Q: What surface does the binder cover on this target, a response regulator receiver domain-containing protein from Salinimicrobium?

A: Mostly one helix, whose exposed face is hydrophobic, with charged residues at either end.

Q: Here is the target: MNTDVVIIDDDAVVLFLHKILVEKSPLSSALFCFDNGNDAYSYLCNRTTNEPLLVLLDINMPGMSGWDLLDKISQEQCDNNVWVVMVTSSINSSDKERAAKYSRVIEYLEKPLSKEACETLHSRVQHLLHS

And the starting design, a 94-residue minibinder: MIEEMKFRTKDGIPFSIILDEERGELEARMPKSKDVEALVKLARELVMLMKSLETKRLKIIVEDEDTKETFEYDEDEDEEEFIEKFRKEVEEEQ

A model of the two together, with the target as the first chain:
């Protein structure tokens, strides 16, 4: 099964790392990278494919934060097959509890992601596609 | 062959990366800059990148039209010692 992946992170080095890890994994059939929330949101609003979508979303970005974008995704009448992984430089319980309140959020992870994290996410998405 | 990939930091510093997976080598090029803290921040991120990709060596090249300085970091070296050396050398270029 094919899943599109969007990576959103304003840190160029992190964005590059996650791009390489996702490209080497079975996680995605198409990969899109954005260094800001506004460009990412424009892509999401203009998306013409019905492929399932996984969004790897950095929490702390200037301008439109990861939370701001998550709120917009949650409010829009987008595809039902949009899932979000929240990604942070530092885990904390308050943000974890906040992320858990969004039904589209399937994971809350610390960056940088690992090869193992990408493999785990692949298994999660495959399970969700069968449910 | 491995292609040079070009980026820009949040601080506006352009840099490029060459990844040689077979040799386990990561090479980055960045300009000389008076913003020493921005260069140091980038160097720290490149060390993180090297470790996350499980490469063995990092080479950072700081250059302008006339000069270049090369810094090498090996997976067995102390990161903070490397960063302090890097900071001192790039400060001297002021």
């Amino acid at each position: 099964m094919n899943t599109d992946v969007v990576i959103i992170d304003d840190d160029a080095v992190v964005l590059f790392l996650h791009k390489i890890l996702v490209e080497k994994s079975p996680l995605s059939s198409a990969l899109f990278c954005f260094d800001n929330g506004n460009d990412a949101y424009s892509y999401l609003c203009n998306r013409t494919t019905n492929e399932p979508l996984l969004v790897l979303l950095d929490i702390n970005m200037p301008g439109m934060s990861g939370w701001d974008l998550l709120d917009k995704i949650s409010q829009e009448q987008c595809d039902n097959n949009v899932w979000v992984v929240m990604v942070t430089s530092s885990i904390n319980s308050s943000d974890k509890e906040r992320a858990a309140k969004y039904s589209r959020v399937i994971e809350y992870l610390e960056k940088p992601l690992s090869k193992e994290a990408c493999e785990t996410l692949h298994s999660r998405v495959q399970h969700l596609l069968h449910s | 062959m491995i292609e040079e990939m070009k980026f820009r930091t949040k601080d506006g510093i352009p840099f490029s990366i060459i990844l040689d997976e077979e040799r386990g080598e990561l090479e980055a090029r960045m300009p000389k800059s008076k913003d020493v803290e921005a260069l140091v921040k980038l160097a720290r991120e490149l060390v993180m990148l090297m470790k996350s990709l499980e490469t063995k060596r990092l080479k950072i090249i700081v250059e302008d039209e006339d000069t270049k300085e090369t810094f090498e970091y090996d997976e067995d070296e102390d990161e903070e010692e490397f960063i302090e050396k890097f900071r001192k050398e790039v400060e001297e270029e002021q």

How do they meet?

A: Two binder strands and a helix cover the target's Ala12, Val13, Phe16, Leu17 and Ile20. At the edges, binder Lys10 pairs with target Asp10, and binder Glu21 with target Lys24. All structures and binding changes here are computed predictions, not observations.

Q: What happens to binding if we go with R8H, E21A, E45M and L53V?

A: It is predicted to get much weaker, and no reliable pose emerges. The changes remove a like-charge clash with target Asp11, but also the binder's salt bridge to Lys24, and they shorten Leu53, which covers target Leu17 and Ile20. No single change can be blamed. The start remains the running best.

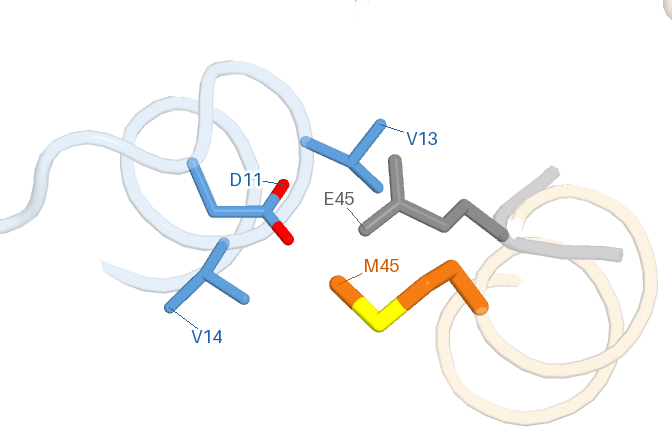
E45M beside target Asp11, Val13 and Val14, with the old side chain gray, the new one orange and target residues blue. In every panel, a dashed line is a polar contact in that particular model; the discussion ignores those that don't recur across predictions.

Q: I'm tempted to skip F7R. Would that mean missing a better binder?

A: Yes, keep it; it is predicted to bind better and becomes the running best. Binder Phe7 lies against target Ala12 and Phe16, while arginine keeps only Ala12. However, binder Glu3 now reaches Phe16 and Ile20 and forms a salt bridge with target Lys19, so the benefit may come from how the whole strand settles.

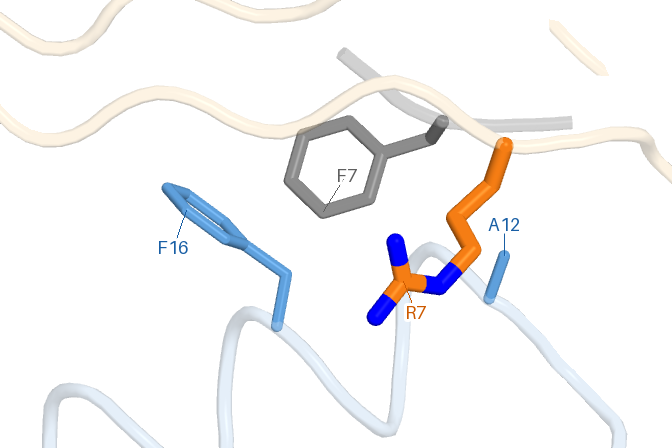
F7R with target Ala12 and Phe16.

Q: Is binding better after R8K, I17Q, E21D and M48W, or not?

A: Better, in the prediction, and all four carry forward. Binder Met48 touches only target Pro112, whereas tryptophan also spans Val13, Val14 and Leu17. Binder Gln17 keeps isoleucine's contact with target Phe16, adds Val13 and hydrogen-bonds to the Ala12 backbone. Positions 8 and 21 behave as before, while binder Met5 trades target Ala12 for Leu15, Lys19 and Cys33. Broader packing and the hydrogen bond plausibly both help.

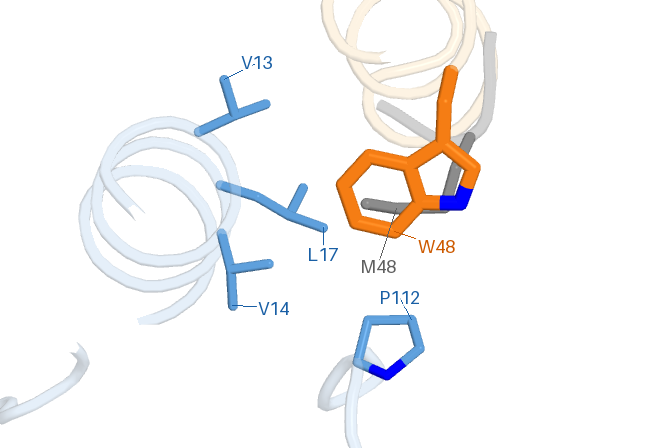
M48W with target Val13, Val14, Leu17 and Pro112.

Q: Does R7Y improve recognition of the target?

A: No, predicted recognition worsens. In the running best, binder Arg7 hydrogen-bonds to the backbone of target Cys33 and forms a salt bridge with Asp35. Tyrosine keeps the hydrogen bond and rests against Ala12, Leu15 and Asp35, but cannot pair charges. A positive charge seems more useful here than a ring.

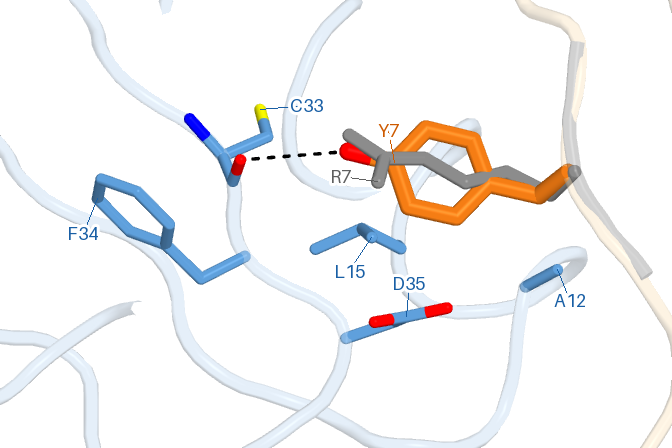
R7Y with target Ala12, Leu15, Cys33, Phe34 and Asp35.

Q: Is binding gained or reduced with F15Y?

A: Sharply reduced, in the model. Binder Phe15 sits on target Ala12 and Val13, but tyrosine only grazes Val13, and binder Met5 loses target Leu15, Lys19 and Cys33. The added hydroxyl probably fits poorly against this nonpolar spot and unsettles the neighboring strand.

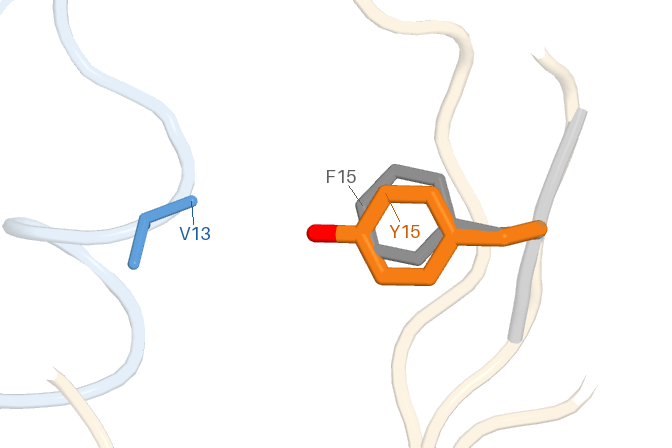
F15Y near target Val13, with the old binder laid onto the new pose.

Q: Does F15W weaken binding?

A: Yes, greatly, according to the prediction. Tryptophan holds target Val13 but loses Ala12. Binder Met5 also leaves target Leu15 and Lys19, and binder Arg7 loses its bridge to Asp35. With both larger rings faring badly, the space appears sized for phenylalanine.

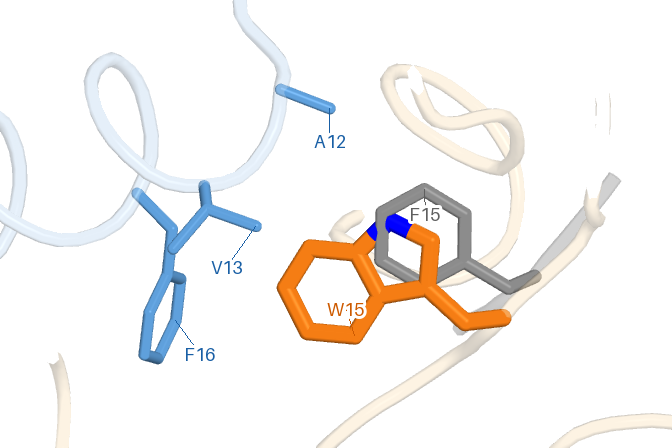
F15W with target Ala12, Val13 and Phe16.

Q: What happens if we go with M5L?

A: Predicted binding gets far weaker. Binder Met5 reaches target Leu15, Phe16, Lys19 and Cys33; leucine reaches only Phe16. The binder's Arg7 salt bridge and Gln17 hydrogen bond disappear too. Both side chains are hydrophobic, so methionine's longer, unbranched shape is probably what counts.

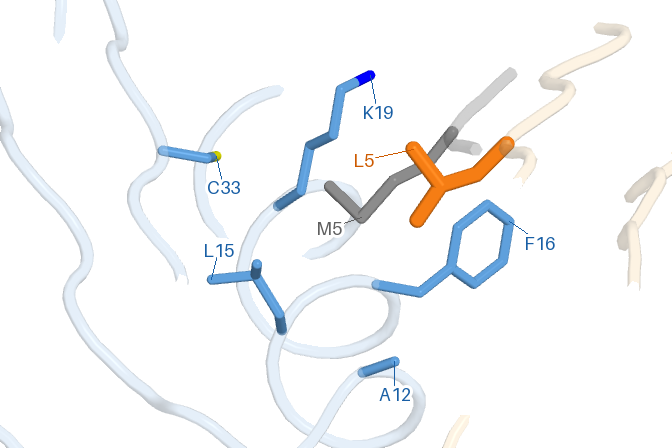
M5L with target Ala12, Leu15, Phe16, Lys19 and Cys33.

Q: Would passing over E3K, R7A, F15Y and Q17A mean missing a better binder?

A: No, drop them; expected binding declines steeply. Binder Lys3 pairs with target Glu23 in place of Lys19, a reasonable exchange. But the alanines give up the binder's bonds to target Ala12, Cys33 and Asp35, and Tyr15 hardly meets the surface. F15Y is damaging even alone, so this says little about lysine at position 3.

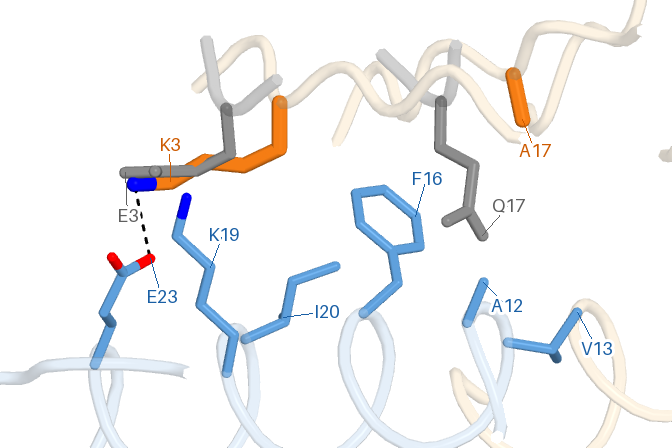
E3K and Q17A with target Ala12, Val13, Phe16, Lys19, Ile20 and Glu23.

Q: Is binding better after W48Y?

A: No, it is predicted to be worse. Tyrosine keeps target Pro112 but loses Val13, Val14 and Leu17, leaving the same lone contact that methionine makes. This suggests that tryptophan's broad double ring is what bridges the target's helix and loop.

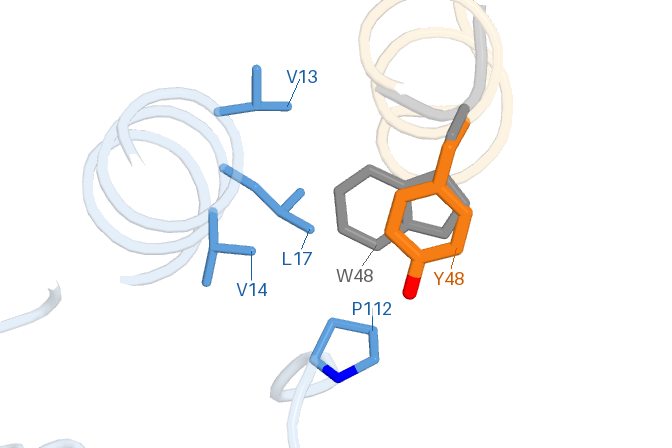
W48Y with target Val13, Val14, Leu17 and Pro112.

Q: Do M5R, K10A, Q17S and E45I improve recognition?

A: No, modelled recognition is much worse, with no dependable pose to inspect. The design puts a charge in place of the well-packed binder Met5, removes the salt bridge to target Asp10, and shortens the side chain that bonds to the Ala12 backbone. Any of these could outweigh relieving the repulsion from target Asp11.

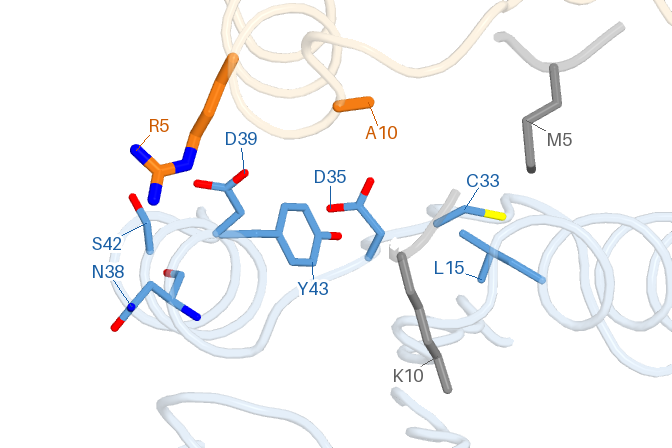
M5R and K10A laid onto the earlier design's pose, with target Leu15, Cys33, Asp35, Asn38, Asp39, Ser42 and Tyr43.

Q: Is binding gained or reduced with M1I, Q17F, E45I and S52I?

A: Heavily reduced, by prediction, and the binder shifts position. Its Ile1 lacks methionine's contacts with target Ile20 and Lys24, and its Phe17 cannot make glutamine's hydrogen bond. Binder Ile45 adds target Leu17, and Ile52 moves from Leu17 to Ile20 and Leu21, but binder Glu3 loses Phe16, Lys19 and Ile20. The new hydrophobic contacts apparently don't repay those losses.

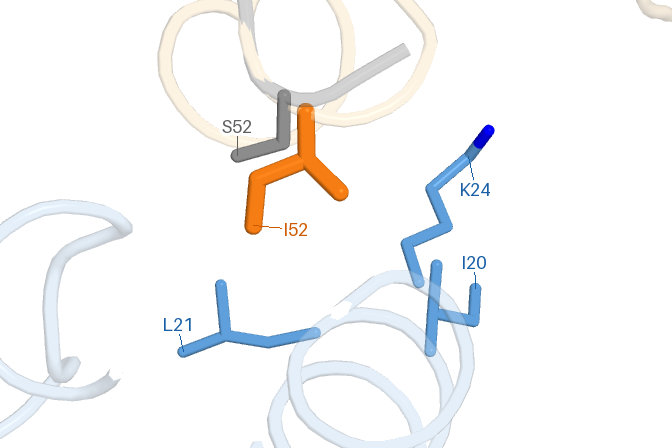
S52I with target Ile20, Leu21 and Lys24, the old binder laid onto the new pose.

Q: Do M5K, F15W, D21E and L42F weaken binding?

A: Yes, the predicted loss is large. Binder Trp15 now touches target Ala12, Val13 and Phe16, Phe42 settles on Val13, and Glu21 keeps the bridge to Lys24. Yet binder Lys5 makes no lasting contact, and Glu3 again loses its hold. The first strand's lost packing may be the cost, though F15W also fares badly alone.

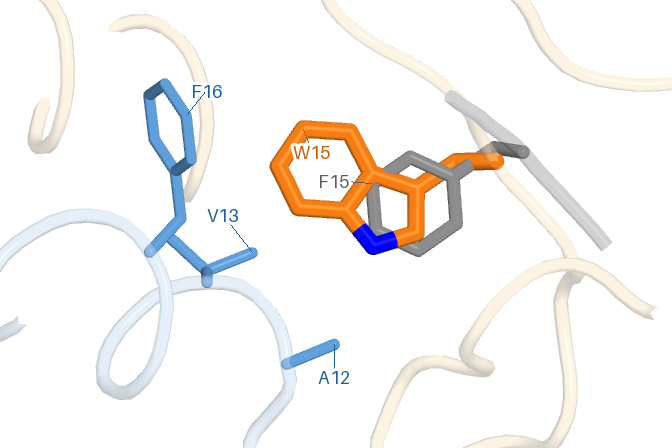
F15W with target Ala12, Val13 and Phe16.

Q: What happens if we go with E3F, E45K, S52Q and Q94N?

A: Predicted binding improves, making this the running best. Binder Phe3 gives up the bridge to target Lys19, but ends the repulsion from Glu23 and lies across Phe16, Ile20, Glu23 and Lys24. Binder Lys45 turns the clash with target Asp11 into a salt bridge while still touching Val13. Gln52 keeps serine's contact with target Leu17, and position 94 stays off the interface. Removing two like-charge pairings is a plausible explanation, but neither change is tested alone.

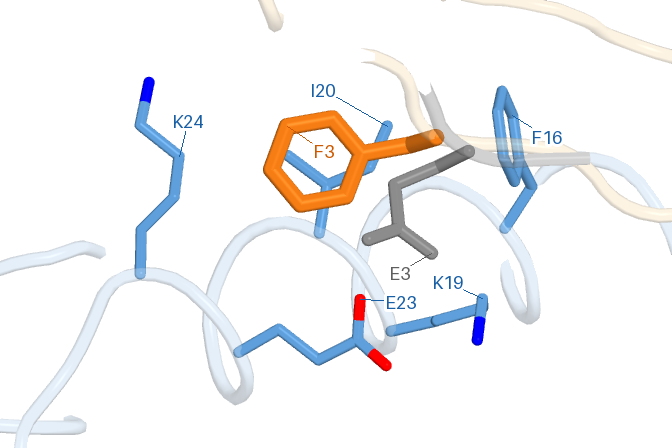
E3F with target Phe16, Lys19, Ile20, Glu23 and Lys24.

Q: Suppose I leave out F3R, F15L, L26F and L42Q. Am I missing a better binder?

A: No, computed binding falls a long way. Binder Arg3 pairs with target Glu23, but loses Phe16 and sits near the like-charged Lys24. Binder Leu15 only brushes target Ala12 and Val13, as Gln42 does Val13. Binder Phe26 gains target Phe16, but Leu49 loses it. Thinner coverage of the hydrophobic face is the likely problem.

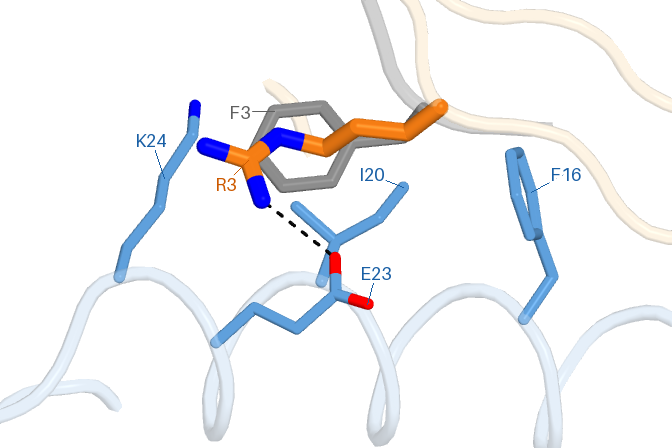
F3R with target Phe16, Ile20, Glu23 and Lys24.

Q: Is binding better after M5L, K10R, Q17L and I18V, or not?

A: It is worse in the model. Binder Leu5 and Leu17 each touch only target Phe16, so methionine's reach and glutamine's hydrogen bond are both gone. Binder Arg10 preserves the bridge to target Asp10, and Val18 loses a marginal contact. The contacts don't explain why this drop is milder than with M5L alone on the earlier design.

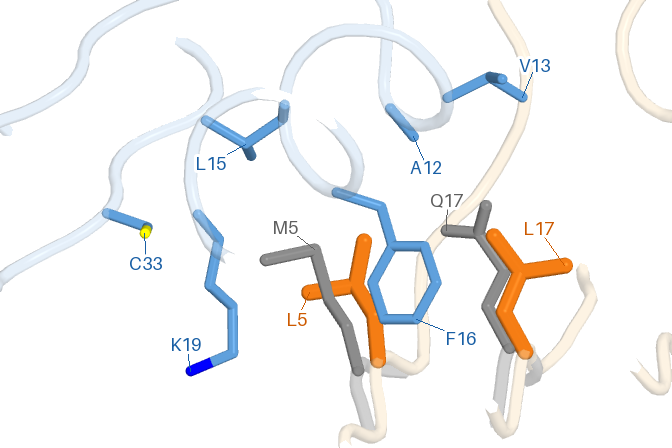
M5L and Q17L with target Ala12, Val13, Leu15, Phe16, Lys19 and Cys33.

Q: Do E4N, F15R, I18S and L49F improve recognition?

A: No, it is predicted to be far poorer, and no convincing pose forms. Binder Glu4 and Ile18 are peripheral, but Phe15 and Leu49 are central, the latter covering target Val13, Phe16 and Leu17. A charge at position 15 or extra bulk at 49 could disrupt that packing.

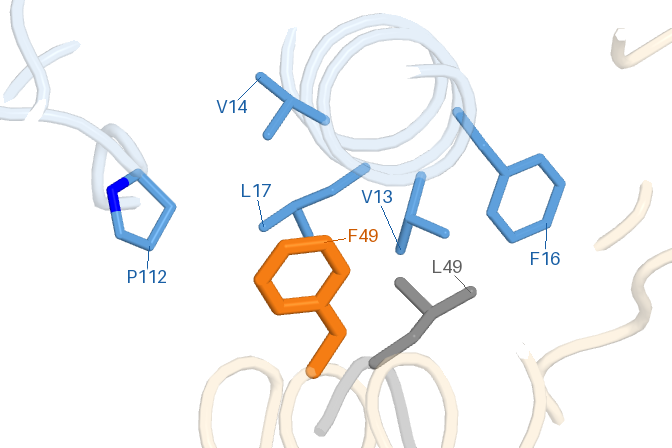
L49F with target Val13, Val14, Phe16, Leu17 and Pro112.

Q: Which design comes out best overall?

A: The one carrying E3F, F7R, R8K, I17Q, E21D, E45K, M48W, S52Q and Q94N. It is predicted to bind far better than the start, with a confidently modelled interface.

Its sequence is: MIFEMKRKTKDGIPFSQILDDERGELEARMPKSKDVEALVKLARKLVWLMKQLETKRLKIIVEDEDTKETFEYDEDEDEEEFIEKFRKEVEEEN

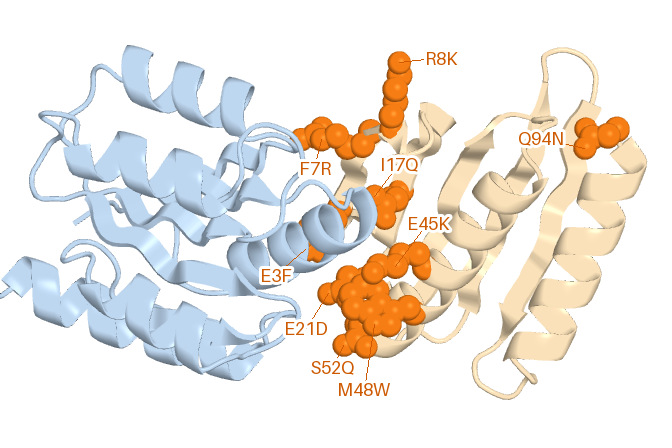
The whole final complex, with the target pale blue, the binder pale orange and side chains that differ from the start as orange spheres.

Q: So what does this target want from a binder?

A: The predictions favor closely fitted hydrophobic side chains over its helix. Single changes support the binder's flexible Met5 beside target Leu15 and Phe16, Phe15 on Ala12 and Val13, and broad Trp48 between Val13 and Pro112. Binder Phe3, Leu19, Leu49 and Leu53 complete the cover over target Phe16, Leu17 and Ile20, though none is tested alone.

Around that core, they favor matched polar partners. Binder Arg7 pairs with target Asp35, with direct support from single changes. Less certainly, they favor positive charges at binder positions 10 and 45 for target Asp10 and Asp11, an acid at 21 for Lys24, and glutamine at 17 for the Ala12 backbone.

They argue against resizing binder Phe15, branching or charging position 5, shrinking Trp48, and trading those polar partners for hydrophobic side chains.